Target, a SelB C-terminal domain-containing protein from Micrococcales: HDPASAGLGPAEAGVAAVEDKLRVSPFVAPESRELDALGLGSTELAAAARLGRLLRLPDEVVLLPDAPARAMRVLAALEQPFTLSQARQALGTTRRVAVPLLEHLDARGWTRRVDGSLRHVVR

Starting binder, a 125-residue nanobody (VHH): DVQLVESGGGLVQPGGSLRLSCAASGRTFSTFYTGWFRQAPGKAREFVVAISRFGDTDDAVSLEGRFTISRDNAKNTVYLQINSLRPEDTAVYYCASPRPGDPPPPGREDGYAYWGQGTLVTVSS

Residues are numbered sequentially along each chain, without an antibody numbering scheme. Nothing was measured in a lab: every structure and every outcome was computed.

The site on the target combined charged side chains, including E19, R23, R70, R73 and R108, with nonpolar ones such as L64, P65, M72 and W110. The nanobody began with two loops against it. CDR2 supplied R53, F54, D56 and D58, while CDR3 supplied D102, four consecutive prolines (P103 to P106) and R108. Both chains have an R53 and an R108, so watch which is meant. Each mutant was compared with the parent sequence, the best design up to that point.

## Mutant 1: R53L and R108N

The prediction for R53L with R108N was a large setback. In the parent, binder R53 formed a salt bridge with target E19 and both packed against target R53 and hydrogen-bonded to its backbone, despite their like charges. Binder R108 lay against target W110 and hydrogen-bonded to the backbone of V122. Leucine has no charge and asparagine has less reach, so either could explain why the mutant had no reliable pose.

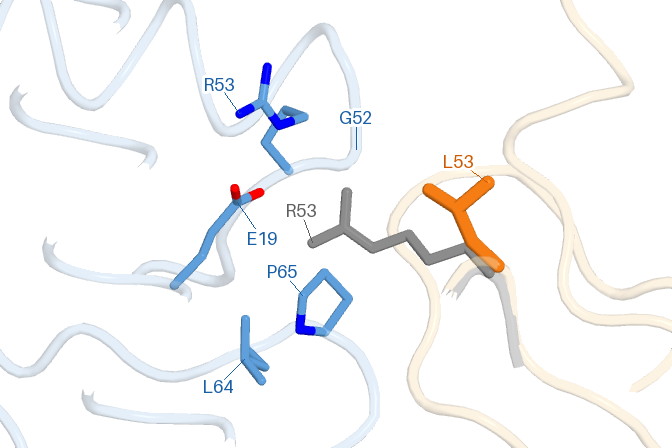
R53L, laid onto the parent's pose near target E19 and R53, with the old side chain gray, the new one orange and target residues blue. The close-ups each come from a single predicted structure, whose polar contacts are dashed; some don't hold up in repeat predictions, and the text doesn't count them.

## Mutant 2: G101F and P104A

The predicted effect of G101F with P104A on binding was strongly unfavorable. In CDR3, G101 had only grazed target G52 and P65, while P104 rested on target W110. No dependable placement emerged for the mutant. A phenyl ring may have crowded the space at 101, or alanine may have cost packing and loop rigidity at 104.

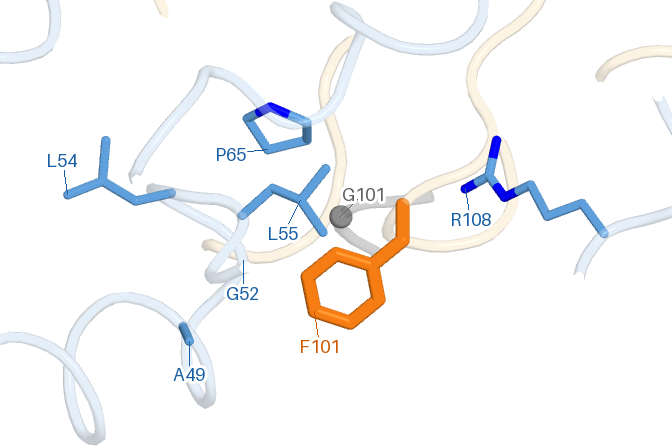
G101F, with target A49, G52, L55 and P65.

## Mutant 3: F32L

The F32L mutant's affinity was predicted to stay about level with the parent's. Neither phenylalanine nor leucine at this CDR1 position touched the target consistently, which may be why exchanging one hydrophobic residue for another mattered little. The substitution was not kept.

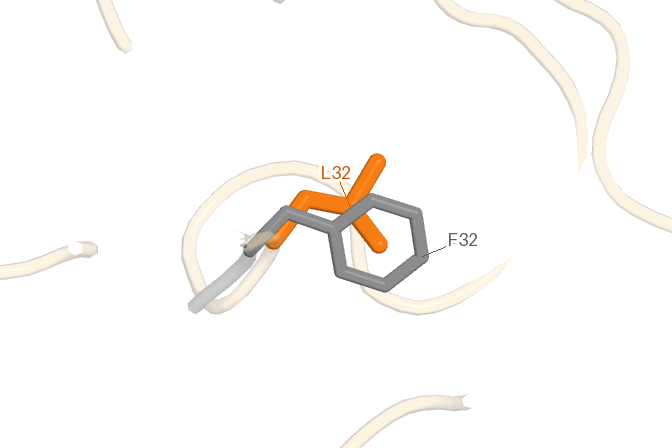
F32L, with no target residue close enough to be drawn.

## Mutant 4: R53N and F54V

Predicted binding with R53N and F54V worsened sharply, and the complex could not be modelled with confidence. Asparagine gave up the charge that binder R53 had offered target E19. Next door, F54 had packed against target R23 and L64, which a short, branched valine would struggle to span. Either loss could have unsettled CDR2.

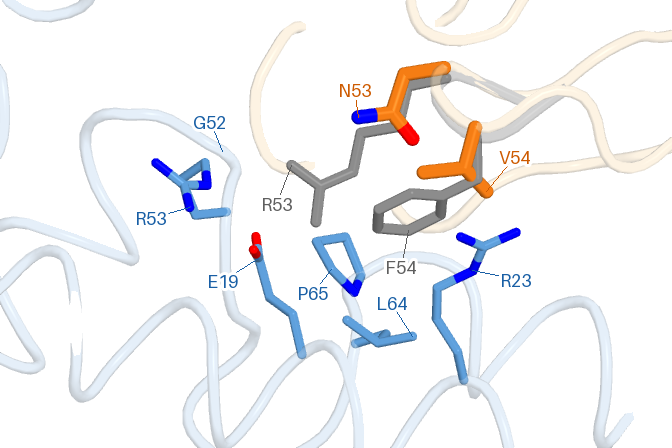
R53N and F54V, laid onto the parent's pose near target E19, R23, R53 and L64.

## Mutant 5: P106N

With P106N, the binder's modelled hold on the target loosened greatly. P106, the last of the four CDR3 prolines, had packed against target R73. Proline offers a compact nonpolar surface and also restricts the backbone, whereas asparagine is polar and more flexible. Losing either property might account for the lack of a convincing pose.

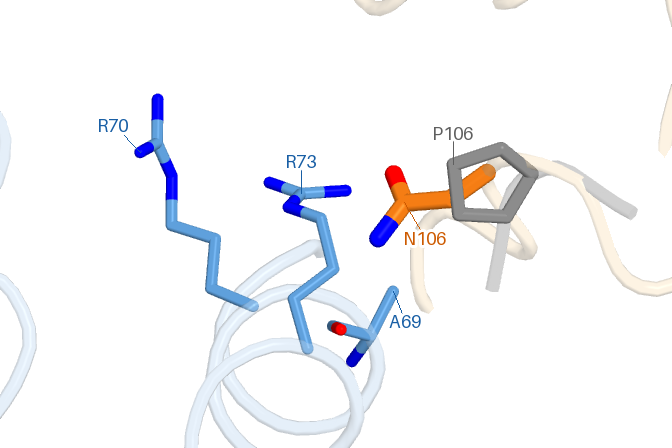
P106N, laid onto the parent's pose beside target A69, R70 and R73.

## Mutant 6: T28D and G101S

T28D with G101S amounted to a predicted setback. Binder T28, in CDR1, had made no steady contact, and G101 had only brushed target G52 and P65, so lost contacts did not explain why the pose became uncertain. Even serine might disturb a turn that relies on glycine's flexibility, but the new negative charge at 28 could also have been responsible.

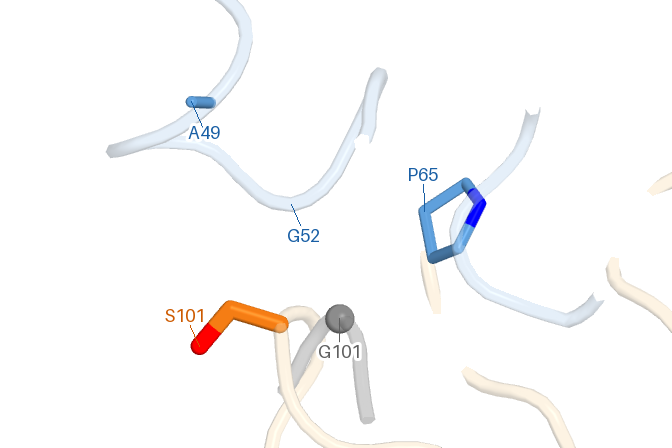
G101S, with target A49, G52 and P65.

## Mutant 7: P106L

The computed effect of P106L on binding was very unfavorable, and no trustworthy pose remained. Leucine kept the nonpolar character that binder P106 had presented to target R73, yet it fared much as asparagine had. Together, the two single substitutions suggested that proline's ring shape or backbone constraint mattered more than hydrophobicity alone.

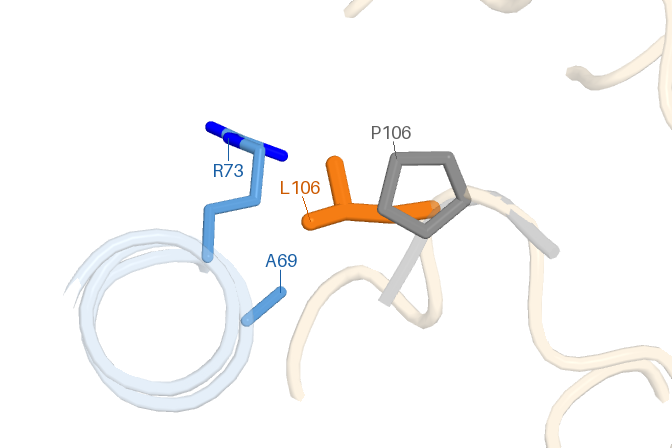
P106L, laid onto the parent's pose beside target A69 and R73.

## Mutant 8: F54D

The F54D mutant's predicted affinity sank far below the parent's, with no clear binding orientation. An aspartate near target R23 might look like a ready salt bridge. However, binder F54 had been packing against both that arginine and target L64, and a small charged group is a poor replacement for a broad ring. This position appeared to need nonpolar surface.

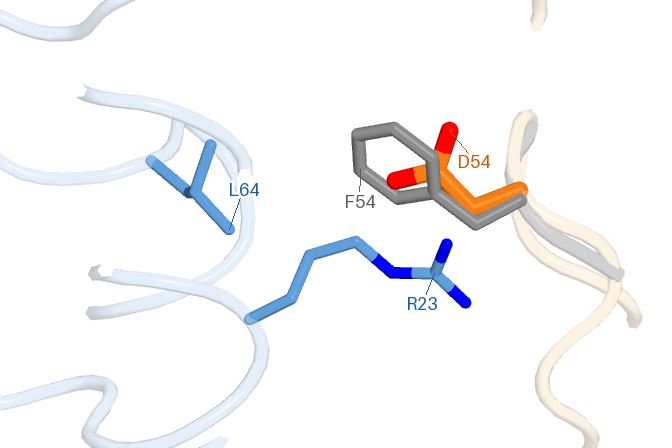
F54D, laid onto the parent's pose next to target R23 and L64.

## Mutant 9: P103F and P105K

Modelled binding with P103F and P105K worsened greatly. In CDR3, P103 had sat against target P65 and D66, and P105 against target A69, M72 and W110. The mutant added bulk at the first spot, put a charge at the largely nonpolar second, and removed two backbone constraints. Its pose was too uncertain to show which change mattered.

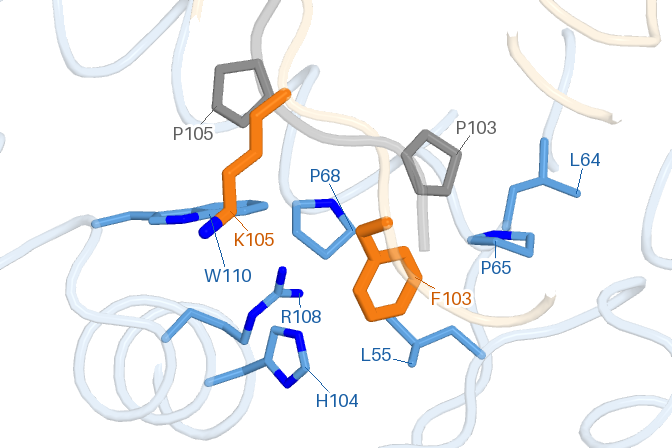
P103F and P105K, laid onto the parent's pose among target L64, P65, P68 and W110.

## Mutant 10: D58L and R108H

With D58L and R108H, the binder's hold was predicted to loosen. Leucine could not preserve the salt bridge from D58, in CDR2, to target R73. Histidine, shorter than arginine and mostly uncharged, may not have reproduced binder R108's contacts with target W110 and the V122 backbone. The mutant did not dock convincingly, and neither substitution could be singled out.

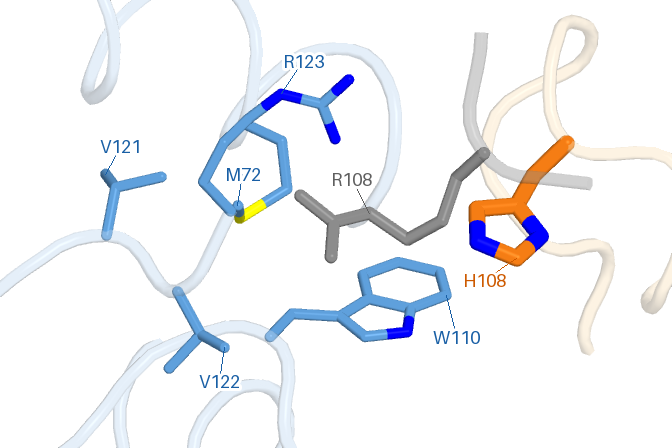
R108H, with target M72, W110, V122 and R123.

## Mutant 11: F54A and D58I

For F54A with D58I, the prediction was a severe setback. Alanine removed the binder ring that had covered target R23 and L64, and isoleucine removed the charge paired with target R73. CDR2 thus gave up two kinds of interaction at once, a plausible reason that no credible pose was found.

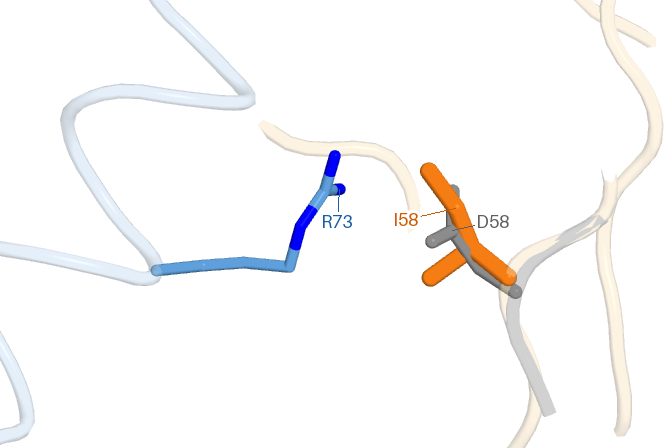
D58I, laid onto the parent's pose beside target R73.

## Mutant 12: P100L and D102E

The predicted effect of P100L with D102E on binding was favorable. In CDR3, P100 had made no steady contact, while L100 lightly touched target R50, L51 and G52. D102 had formed only a salt bridge with target R108. E102 kept that bridge, packed against target P68 and H104, and hydrogen-bonded to H104. Elsewhere, binder F54 gained packing against target E19, and binder R53 lost its hydrogen bond to the backbone of target R53.

Glutamate's extra methylene plausibly let the same charge reach more partners, although leucine might have helped by reshaping the loop, and neither was tested alone. Both substitutions were carried forward into the new parent sequence.

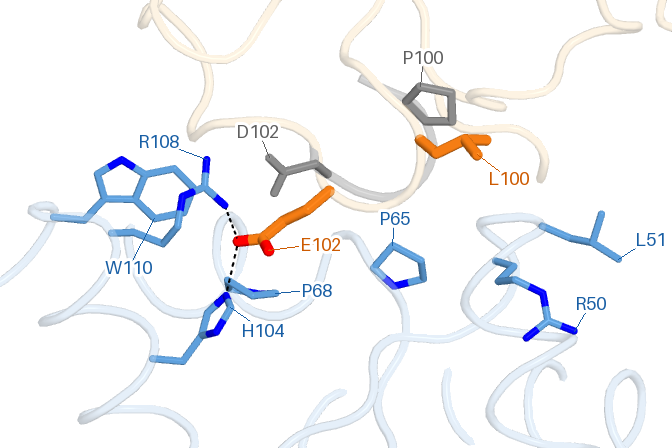
D102E and P100L, with target R50, L51, P68, H104 and R108.

## Mutant 13: F54D and E102W

The affinity of the F54D and E102W mutant was predicted to fall well below the new parent's. Binder F54 had packed against target E19, R23 and L64, with its backbone hydrogen-bonded to R23. Binder E102 had engaged target P68, H104 and R108, and a bulky, neutral tryptophan could not keep its salt bridge. No reliable pose survived, but F54D alone had done the same earlier, so tryptophan's share was unknown.

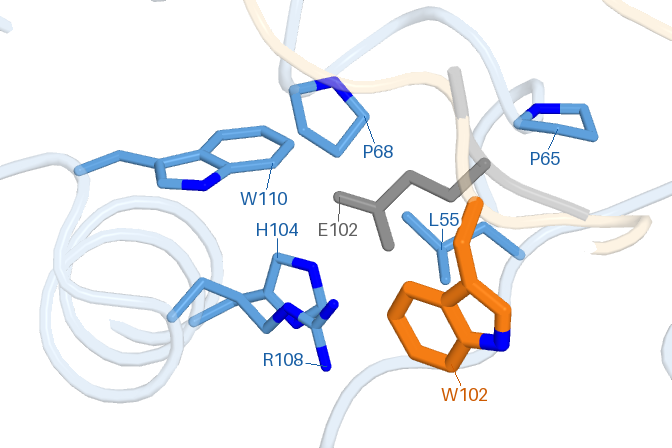
E102W, with target P65, P68, H104 and R108.

## Mutant 14: P105L and D110G

Computed binding with P105L and D110G worsened markedly, leaving the binder's placement unresolved. In CDR3, P105 had nestled against target M72 and W110, while binder D110 only skimmed that tryptophan. Leucine might have fitted the patch poorly, and both substitutions would be expected to make the loop more flexible.

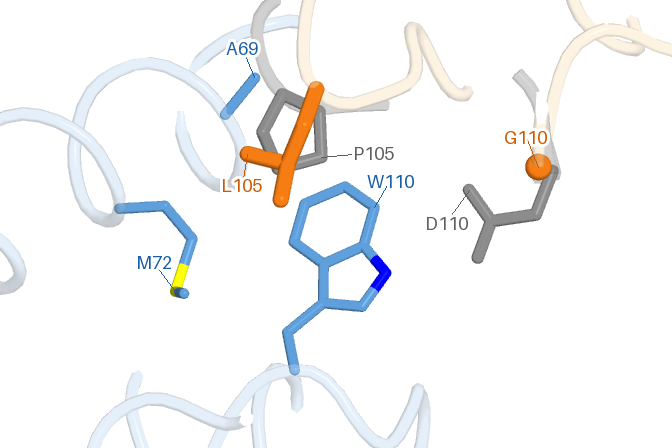
P105L and D110G, with target A69, M72 and W110.

## Mutant 15: R53Y and D56N

With R53Y and D56N, the predicted hold on the target became far looser. Tyrosine removed the repulsion between binder R53 and target R53, but also the salt bridge to target E19. Asparagine kept the size of binder D56 without the charge that paired with target R70. Losing two CDR2 salt bridges together could explain the absence of a well-defined pose.

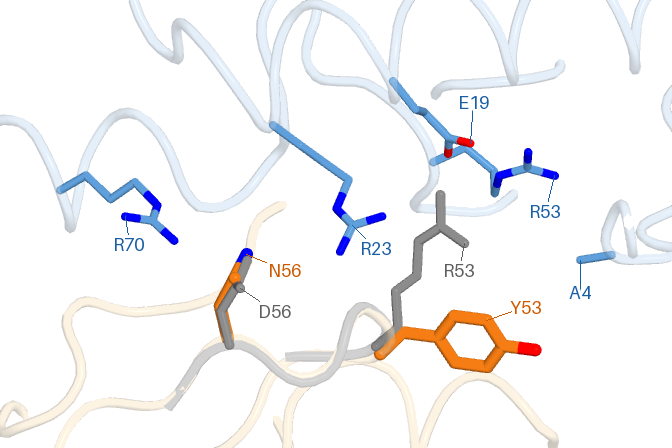
R53Y and D56N, laid onto the parent's pose near target E19, R23, R53 and R70.

## Mutant 16: S30I

S30I came out as a predicted improvement. Neither serine nor isoleucine at this CDR1 position contacted the target steadily. The differences appeared in CDR3, where E102 gained packing against target P65 and D110 gained a hydrogen bond to target W110. Any influence was presumably indirect, since the contacts did not reveal how it arose. S30I joined P100L and D102E in the parent sequence.

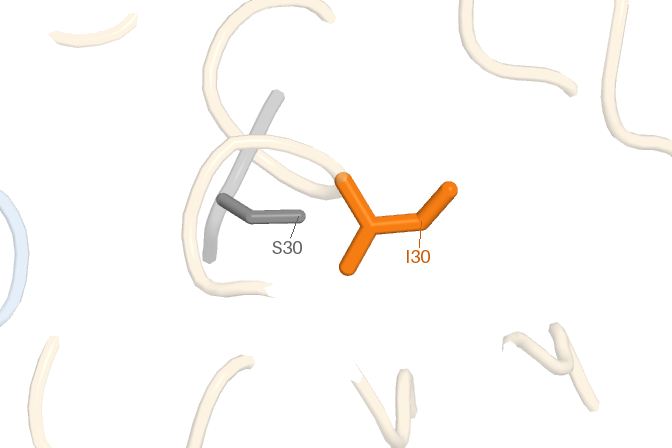
S30I, with no target residue close enough to be drawn.

## Mutant 17: G101K

The modelled effect of G101K on binding was strongly unfavorable. Binder G101 had grazed target P65 and D66, and lysine made similarly faint contact with target A49, G52 and P65. Binder P103 and P105 picked up packing against target P65 and A69, respectively, but E102 lost its contact with P65 and D110 its hydrogen bond to W110. A side chain here seemed to shift the loop while adding little, a reading consistent with the mutants containing G101F and G101S.

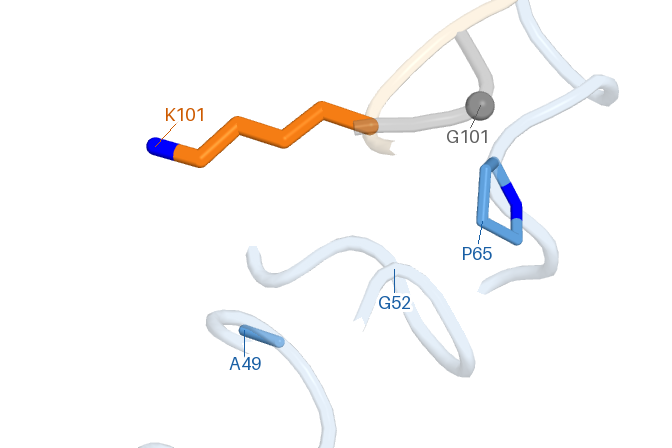
G101K, with target A49, G52 and P65.

## The final design

The best design was mutant 16, carrying S30I, P100L and D102E: DVQLVESGGGLVQPGGSLRLSCAASGRTFITFYTGWFRQAPGKAREFVVAISRFGDTDDAVSLEGRFTISRDNAKNTVYLQINSLRPEDTAVYYCASPRLGEPPPPGREDGYAYWGQGTLVTVSS

Its predicted binding was far better than the starting nanobody's, though the interface was modelled with only moderate confidence. In this final model, CDR1 also reached the target, with T28 against P3 and F32 against A4, G52 and R53.

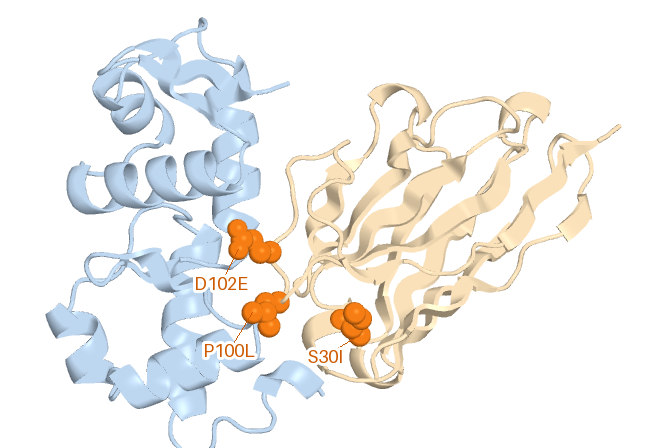
The final complex, with the target pale blue, the binder pale orange and the side chains that differ from the start as orange spheres.

## What this target wants

In CDR2, the predictions favored a large nonpolar ring at 54, against target E19, R23 and L64, surrounded by complementary charges. In the final model, binder R53 paired with target D2 and E19, D56 with target R23 and R70, and D58 with target R73. Those charges were only changed alongside other residues, so their individual worth remained uncertain.

In CDR3, the predictions favored glycine at 101 and prolines from 103 to 106, lying against target D66, M72, R73 and W110. They also favored glutamate at 102, reaching target H104 and R108, together with leucine at 100. Binder R108 and D110 added hydrogen bonds to target V122 and W110. In CDR1, isoleucine was preferred to serine at 30, for no evident reason.

The clearest things to avoid, each predicted to be costly on its own, were aspartate at 54, lysine at 101, and asparagine or leucine at 106. Paired substitutions also argued, less directly, against removing the CDR2 charges, binder R108 or the prolines at 103 to 105.